# Mutations in a nanobody modelled against a desulfoferrodoxin domain

The target was a bacterial desulfoferrodoxin ferrous iron-binding domain-containing protein.

Target sequence: MADLFWKMNSQDAADDKVVGEKHGPVIIVPAGMKPGEPAKIRVNVGNGKHPNTNEHHIQWVELRINDLYVGRADFCPVVMQPEVEFTIVCPQREAVISAVARCNLHGLWTSKTVCTCS

Starting nanobody, numbered sequentially along the chain: QVQLVESGGGVVQPGRSLRLSCAASGSLSNIEDVGWYRQAPGKQRELVASIWISDGDTNYADSVKGRFTISRDNSKNTMYLQMNSLKPEDTAVYYCYAPKDDPDYPYSDEPYTYWGQGTQVTVSS

Modelled complex:
């Protein structure tokens, strides 16, 4: 297997801009998140740039808040685009939202953002 | 190994059109998509348009949708970017690119993505 399967990859650390852009999970947080209230977090893996065939696709993406597992979406290749919306409740004023996605050929890819629930 | 050569850049007035060409030499059999990035002075290189080798599906940056059209001529191993209704903010160096579907990356001695040398597009009155 290529070295990409034996480490956690990220767009910011990728040696190749195109590989990074095709695999990086894009976490979209809504404006005005408030503690204790539901909010919709969208995750799009690769921003439309990744192949989506039976032979080469994004298998799944999981979401974590402050490193605690929250949920996971599995993607049926071809049929599903690698994007999902999670409805979550922000537990604190400040949280680290992170995502990990898996490409069947190029391993695991992570991204994170800090959000303020105010 | 793939080599990419852009042409068709130039200086034009706002509202005018240009057509960029990218000629490829070498085999495209392992290339997933081809397309164009651009880089304005002091900015990061950004995707403009791409086209999938397998089925011809296209992708466009929001800033160029409806104005730019990417196409391929498979018989000439050449792709084109038709740029209509050009604006000053389209001023940049335009690079064609071709990423390789290489399951051996990063162990291969070759880059994942092949880039052209770039062609300047300047839109000014």
């Amino acid at each position: 297997m290529a070295d990409l399967f034996w480490k956690m990859n990220s767009q910011d650390a990728a040696d190749d801009k195109v590989v990074g852009e095709k695999h990086g999970p894009v976490i979209i947080v809504p404006a005005g998140m408030k503690p204790g209230e539901p909010a919709k977090i969208r995750v799009n893996v690769g921003n439309g740039k990744h192949p989506n065939t039976n032979e080469h696709h994004i298998q799944w993406v999981e979401l974590r808040i402050n490193d605690l597992y929250v949920g996971r979406a599995d993607f049926c290749p071809v049929v599903m685009q690698p994007e999902v919306e999670f409805t979550i409740v922000c537990p604190q004023r400040e949280a680290v939202i992170s995502a990990v996605a898996r490409c069947n050929l190029h391993g695991l890819w992570t991204s994170k953002t800090v959000c303020t629930c105010s | 190994q793939v080599q990419l050569v852009e042409s068709g850049g130039g200086v034009v007035q706002p509202g005018r059109s240009l057509r960029l060409s990218c000629a490829a030499s070498g085999s495209l059999s392992n290339i997933e998509d081809v397309g164009w990035y651009r880089q304005a002075p002091g900015k990061q290189r950004e995707l403009v348009a791409s086209i999938w080798i397998s089925d011809g599906d296209t992708n466009y940056a929001d800033s160029v949708k409806g104005r730019f059209t990417i196409s391929r001529d498979n018989s000439k191993n050449t792709m084109y970017l038709q740029m209509n209704s050009l604006k000053p903010e389209d001023t940049a160096v335009y690079y064609c690119y071709a990423p390789k579907d290489d399951p051996d990356y990063p162990y291969s001695d070759e880059p994942y993505t092949y880039w052209g040398q770039g062609t300047q597009v300047t839109v000014s009155s």

Every structure and binding effect described here was predicted by computation rather than measured.

## Glu32→Ile and Thr113→Arg

Together, Glu32→Ile and Thr113→Arg greatly weakened predicted binding. In the starting nanobody, which served as the working design, Glu32 of CDR1 formed a salt bridge with the target's Lys22, lay against Pro51 and hydrogen-bonded to His56. Thr113 of CDR3 hydrogen-bonded to the target's Asp16 and rested on Val18. The mutant could not be placed reliably on the target, and this pair alone could not show which mutation was responsible. Both were dropped.

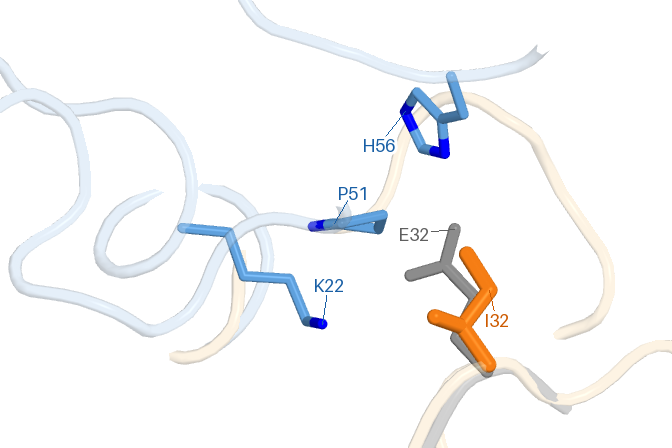
Glu32→Ile laid onto the earlier pose near target Lys22, Pro51 and His56, with the old side chain gray, the new one orange and target residues blue. These views use one predicted model apiece and draw its polar contacts as dashes; the text counts only contacts that most of the models share.

## Asp33→Ser

The thing to know about Asp33→Ser was that it sharply weakened the modelled interaction. Asp33, in CDR1, had formed a salt bridge with Lys22 on a target helix. Serine is small and polar but cannot balance a lysine's charge, which probably explained why no dependable complex emerged. Aspartate stayed.

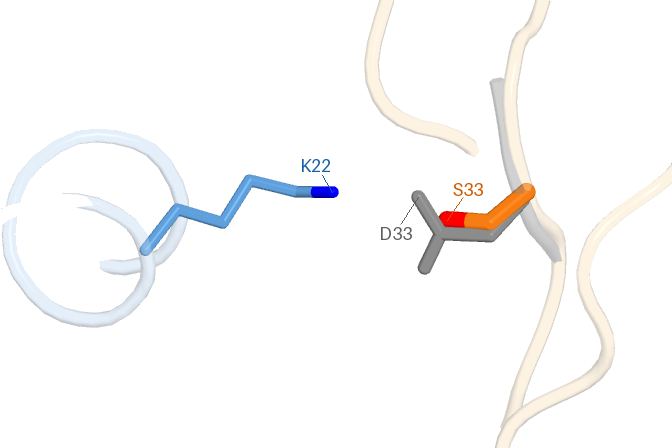
Asp33→Ser laid onto the earlier pose beside target Lys22.

## Asp102→Lys

In simulations of the complex, the Asp102→Lys mutant bound about as favorably as the working design. This CDR3 aspartate had only grazed the target's His106, and the lysine brushed Leu105 instead. Elsewhere, the binder's Glu32 lost its hydrogen bond to the target's His56 but settled against Lys22. Position 102 seemed too peripheral for a charge reversal to matter, and the mutation was not kept.

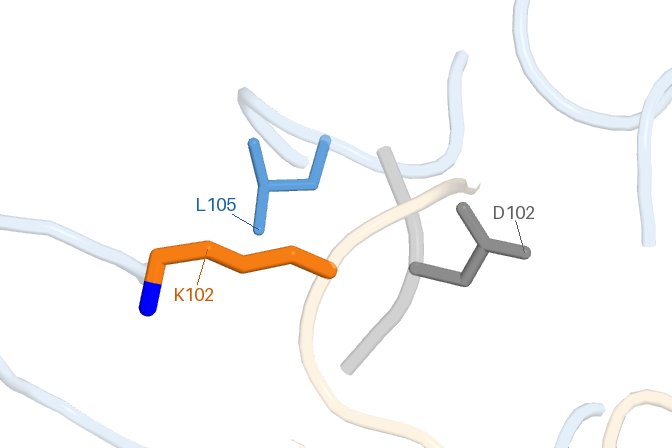
Asp102→Lys near target Leu105, with the old binder laid onto the new pose.

## Glu32→Ile

Glu32→Ile alone was roughly equivalent to the working design in predicted binding. Isoleucine gave up the polar links to the target's Lys22 and His56 but still lay against Pro51. The binder's Pro106 gained contact with the target's Leu4, while its Tyr97 came away from Val18.

The charge at position 32 therefore appeared dispensable, which pointed to Thr113→Arg as the likelier source of trouble in the earlier pair. The working design kept Glu32.

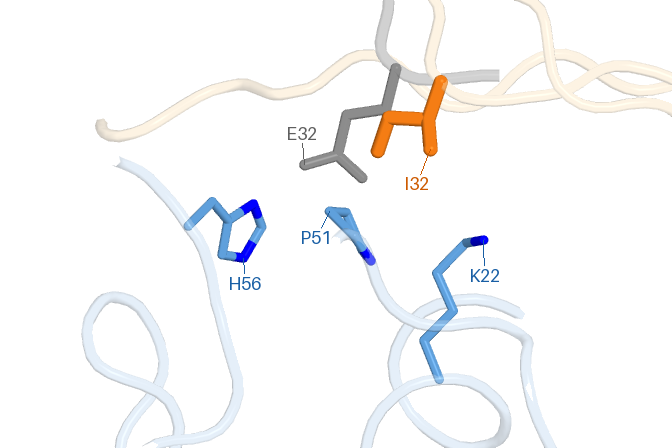
Glu32→Ile with target Lys22, Pro51 and His56.

## Thr113→Ser

Relative to the working design, Thr113→Ser seemed to strongly disfavor complex formation in the model, and no reliable binding arrangement was found. Serine retains the hydroxyl suited to the target's Asp16 but lacks threonine's methyl group. That group may have supplied the contact with the target's Val18 and, through branching, steadied the binder's backbone. Threonine was retained.

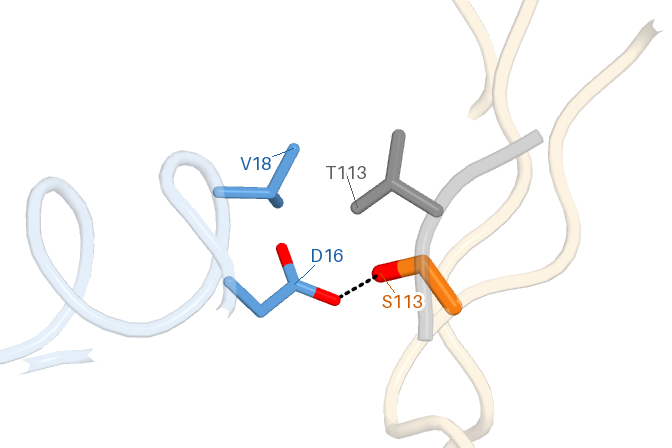
Thr113→Ser with target Asp16 and Val18.

## Glu32→Gly

Glu32→Gly weakened predicted binding by a wide margin, leaving the nanobody's position uncertain. Since isoleucine had been tolerated, the lost charge was an unlikely explanation. Glutamate and isoleucine both offered carbon atoms to the target's Pro51, whereas glycine has no side chain and may also have loosened CDR1. It was discarded.

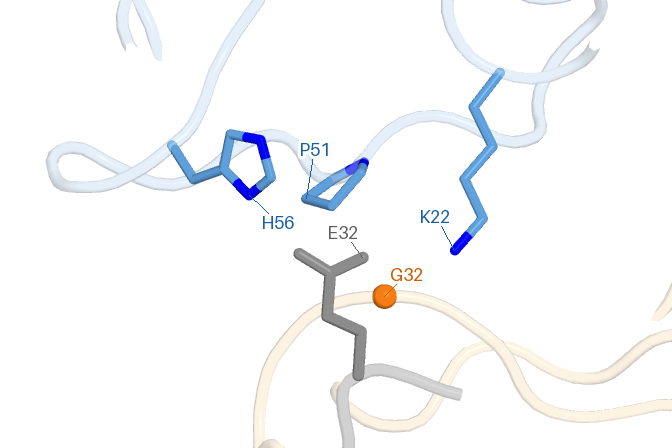
Glu32→Gly with target Lys22, Pro51 and His56.

## Asp101→Val

The main point about Asp101→Val was that it strengthened the computed interaction. In CDR3, both the old and the new side chain made only glancing contact with the target's His56 and Leu105, and the binder's Glu32 actually lost its salt bridge to Lys22. The contacts thus did not explain the gain. One possibility was that valine sat more easily beside the target's leucine than a carboxylate, which is costly to strip of water. This mutant became the working design.

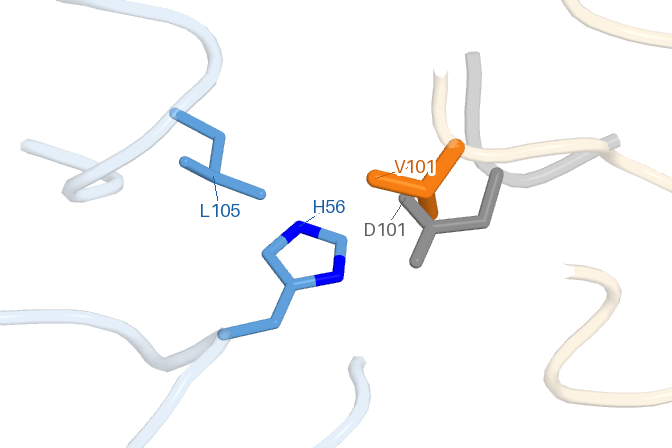
Asp101→Val with target His56 and Leu105.

## Tyr112→Ile

In simulations, the Tyr112→Ile mutant bound far less favorably than the working design. The CDR3 tyrosine had lain against the target's Met1, Asp16, Val19 and His106, and without it no trustworthy complex was obtained. Isoleucine is hydrophobic but shorter and branched, and probably could not replace a broad aromatic ring across this mixed surface. Tyr112 stayed.

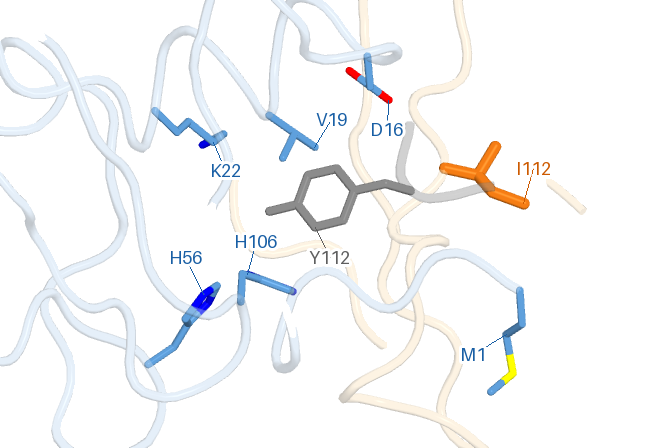
Tyr112→Ile with target Met1, Asp16, Val19 and His106 among the residues drawn.

## Asn59→Ile and Pro106→Met

Set against the working design, Asn59→Ile with Pro106→Met came out about even in predicted binding. Position 59 in CDR2 skimmed the target's Gly48 and Lys49 with either side chain. In CDR3, Pro106 had rested on the target's Trp6, while methionine only brushed Met1, Ala2 and Asp3. Neither hydrophobic replacement found a snug site, although opposing effects could have cancelled. Neither was carried forward.

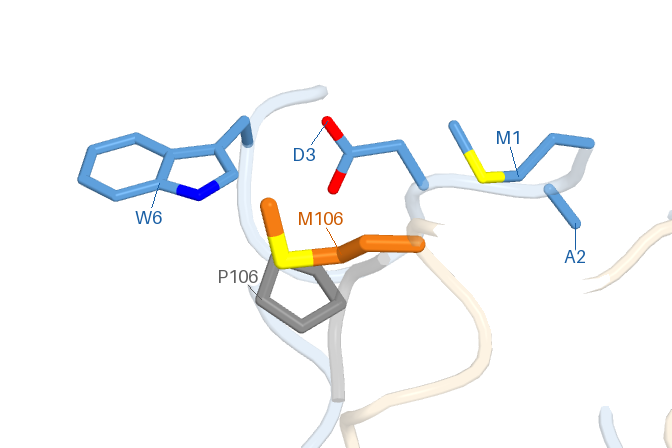
Pro106→Met near target Met1, Ala2, Asp3 and Trp6, with the old binder laid onto the new pose.

## Tyr105→His and Tyr112→Ser

Compared with the working design, Tyr105→His with Tyr112→Ser appeared to heavily disfavor the modelled complex, which had no well-defined arrangement. Tyr105 in CDR3 had nestled against the target's Phe5, Leu105 and His106 and hydrogen-bonded to the backbone of Phe5 and Leu105. Histidine has a shorter reach, and serine at 112 removed a ring altogether.

Given the result with Tyr112→Ile, the change at 112 might have sufficed, so the cost of histidine remained unknown. Both tyrosines were kept.

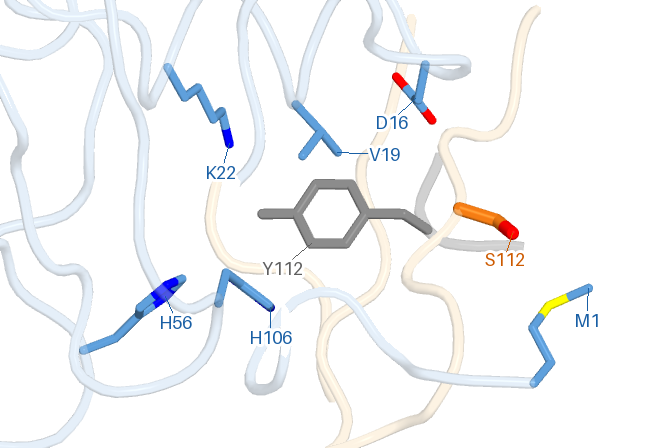
Tyr112→Ser with target Met1, Asp16, Val19 and His106 among the residues drawn.

## Ser108→Tyr and Glu110→Gln

Ser108→Tyr with Glu110→Gln, both in CDR3, substantially weakened predicted binding. Ser108 had lightly touched the target's Met1, and tyrosine found no lasting partner. Gln110, unlike the unengaged glutamate, lay against the target's Ala2 and Leu4 and hydrogen-bonded to their backbone. Meanwhile, the binder's Tyr112 lost contact with the target's His106.

The bulky tyrosine may have distorted the loop, but the effects of the mutations could not be separated. Despite the new hydrogen bonds, the pair was dropped.

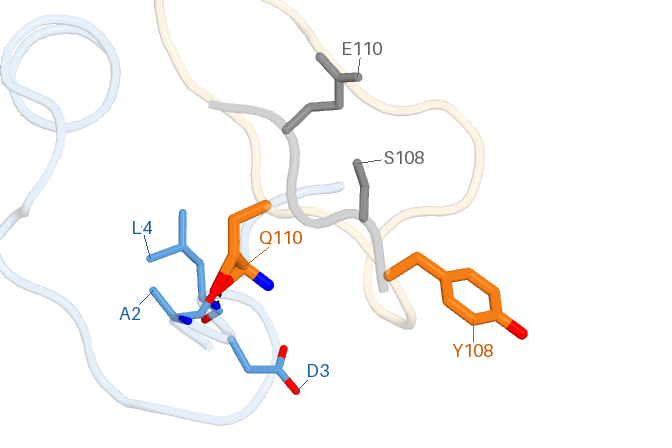
Glu110→Gln and Ser108→Tyr near target Ala2, Asp3 and Leu4, with the old binder laid onto the new pose.

## Thr113→Ser in the Val101 background

What stood out about Thr113→Ser in this background was that it again greatly weakened the predicted interaction. This time the complex could be examined: serine preserved the hydrogen bonds to the target's Asp16 but lost contact with Val18. In the framework, Gln44 gained a hydrogen bond to the target's Lys17, while Arg45 no longer lay against it.

The result supported the inference that threonine's methyl group mattered and that hydrogen bonding alone was insufficient. Thr113 remained.

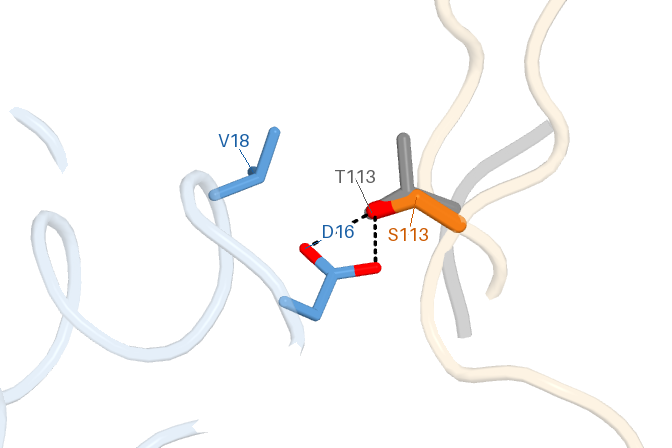
Thr113→Ser with target Asp16 and Val18.

## Ser108→Trp

In simulations, the Ser108→Trp mutant bound much less favorably than the working design and could not be positioned with confidence. Serine had made only marginal contact with the target's Met1, so little direct interaction was there to lose. More probably, a large ring did not fit this part of CDR3, a reading consistent with the Tyr108 mutant. Serine was kept.

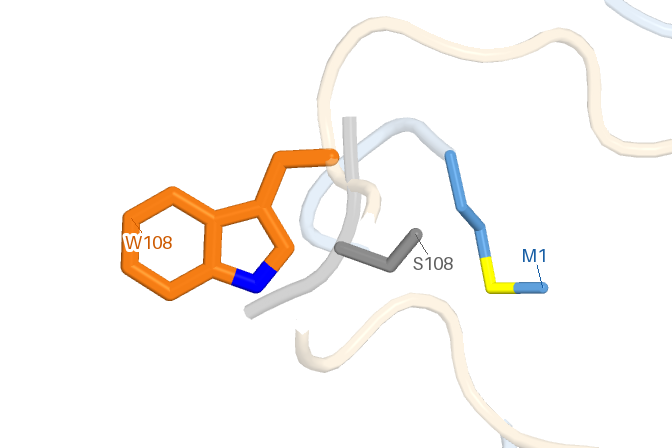
Ser108→Trp laid onto the earlier pose near target Met1.

## Pro99→Tyr

Against the working design, Pro99→Tyr was weaker in predicted binding. The CDR3 proline had rested on the target's Val18, and tyrosine reached both Val18 and Lys22. The binder's Asp57 also gained a salt bridge to the target's Lys49, and Val101 and Pro103 met the target's His56 and Glu55, respectively.

However, the binder's Glu32 drew away from the target's His56, and framework Arg45 lost its backbone hydrogen bond and close contact with Lys17. Replacing a compact, rigid proline with a large ring may have shifted the whole fit. Pro99 stayed.

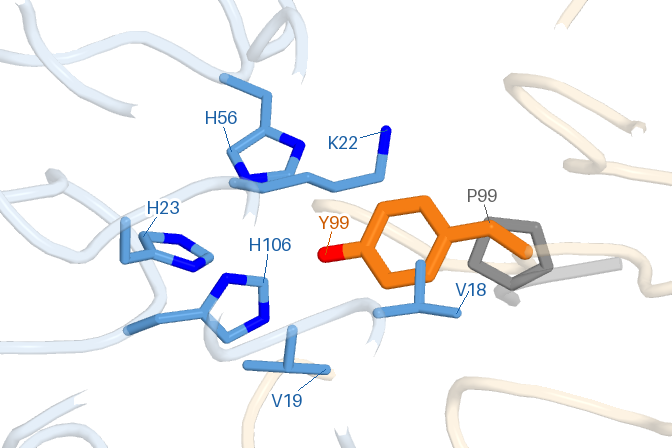
Pro99→Tyr with target Val18, Val19, Lys22, His23, His56 and His106.

## Asp104→Glu and Glu110→Asp

Relative to the working design, Asp104→Glu with Glu110→Asp seemed to strongly favor complex formation in the model. Position 104 in CDR3 had no persistent target contact before or after. Asp110, however, engaged the target's N-terminus as glutamate had not. It made a backbone-to-backbone hydrogen bond with Met1, lay against Ala2, Asp3 and Leu4, and hydrogen-bonded to the backbone of Asp3 and Leu4.

The binder's Asp109 and Tyr105 gained hydrogen bonds to the backbone of the target's Met1 and Leu4, respectively, and Val101 settled against His56. The binder's Tyr112 lost contact with the target's Val19 and His106.

The target's Asp3 and Leu4 begin a helix, where exposed backbone NH groups suit a short carboxylate side chain. Such capping may have outweighed repulsion from Asp3, although neither mutation was tested alone. Both entered the working design.

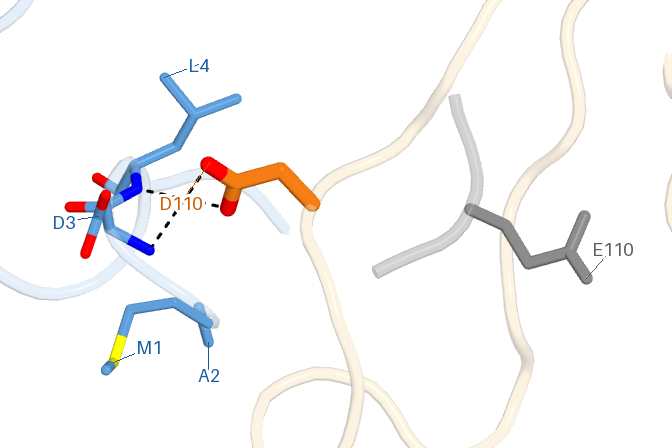
Glu110→Asp near target Met1, Ala2, Asp3 and Leu4, with the old binder laid onto the new pose.

## Trp52→Tyr

Trp52→Tyr severely weakened predicted binding. The CDR2 tryptophan had covered Lys49, His50 and Pro51 in a target loop, whereas tyrosine reached only Pro51. The binder's Val101 also lost contact with the target's His106. Aromatic character was apparently not enough, and the site seemed to need the full breadth of the indole. Trp52 was retained.

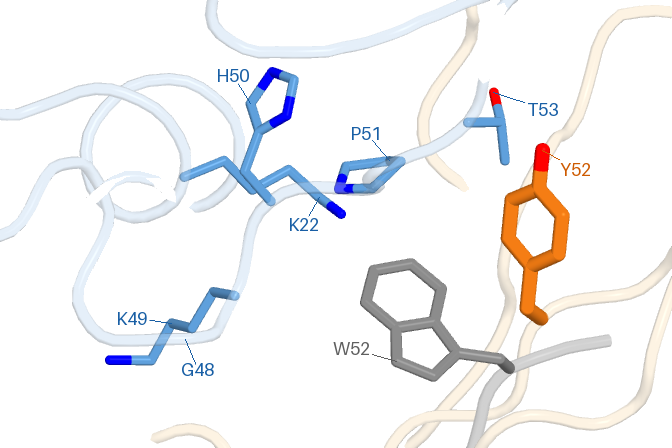
Trp52→Tyr with target Lys49, His50 and Pro51 among the residues drawn.

## Asp109→Leu and Asp110→Phe

The essential fact about Asp109→Leu with Asp110→Phe was that the pair greatly weakened the computed interaction, and no credible complex was found. These CDR3 aspartates had held the backbone of the target's Met1, Asp3 and Leu4. Leucine and phenylalanine side chains cannot hydrogen-bond and may have crowded that segment, though their separate effects were unknown. Both aspartates stayed.

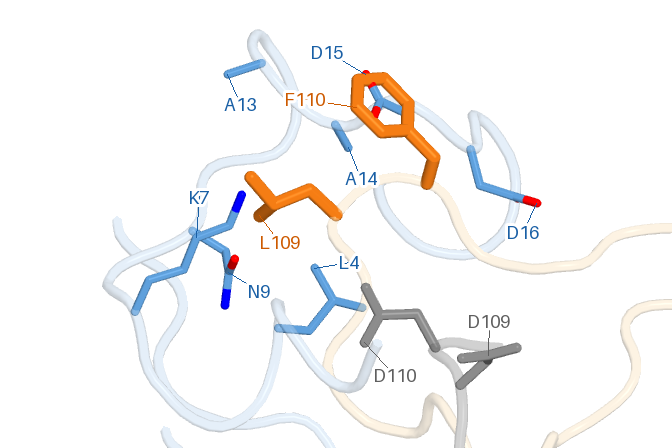
Asp110→Phe and Asp109→Leu laid onto the earlier pose, with target Leu4, Lys7, Asn9 and Asp16 among the residues drawn.

## What the predictions favored for this target

The best design carried Asp101→Val, Asp104→Glu and Glu110→Asp. It had a confidently modelled interface and was predicted to bind far better than the starting nanobody.

Its sequence was: QVQLVESGGGVVQPGRSLRLSCAASGSLSNIEDVGWYRQAPGKQRELVASIWISDGDTNYADSVKGRFTISRDNSKNTMYLQMNSLKPEDTAVYYCYAPKVDPEYPYSDDPYTYWGQGTQVTVSS

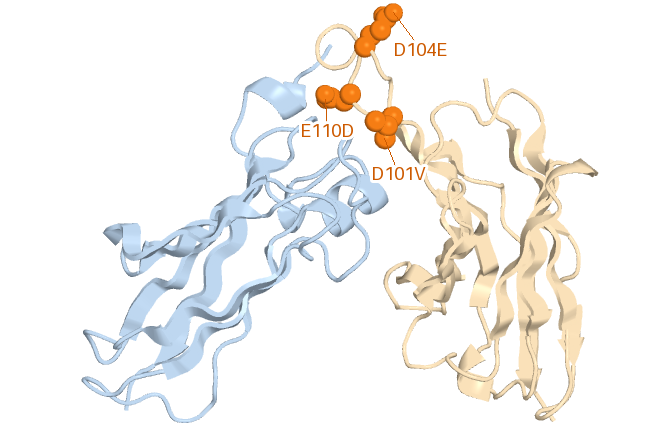
The whole final complex, with the target pale blue, the binder pale orange and side chains that differ from the start as orange spheres.

At the target's N-terminus, the predictions favored short, polar binder side chains, with Asp109 and Asp110 holding the exposed backbone. Nearby, the binder's Tyr105 covered the target's Phe5, Leu105 and His106, while uncharged Val101 lay against His56 and His106.

Along the target's helix from Lys17 to Lys22, the models favored an acidic residue at binder position 33 for Lys22, compact Pro99 on Val18, and Thr113 bridging Asp16 and Val18. The binder's Tyr37, Arg45, Tyr97 and Trp115 also lined this helix but were never varied. The target's Lys49–Pro51 loop was best served by Trp52 and a substantial side chain, charged or not, at binder position 32.

The predictions argued against smaller side chains at binder positions 52 and 113, glycine at 32, serine at 33, large rings at 99 and 108, and a hydrophobic pair at 109 and 110. They also favored keeping Tyr112, although it was tested only before its contacts receded. Additional contacts did not guarantee better predicted binding, and close fit appeared to count for more than bulk.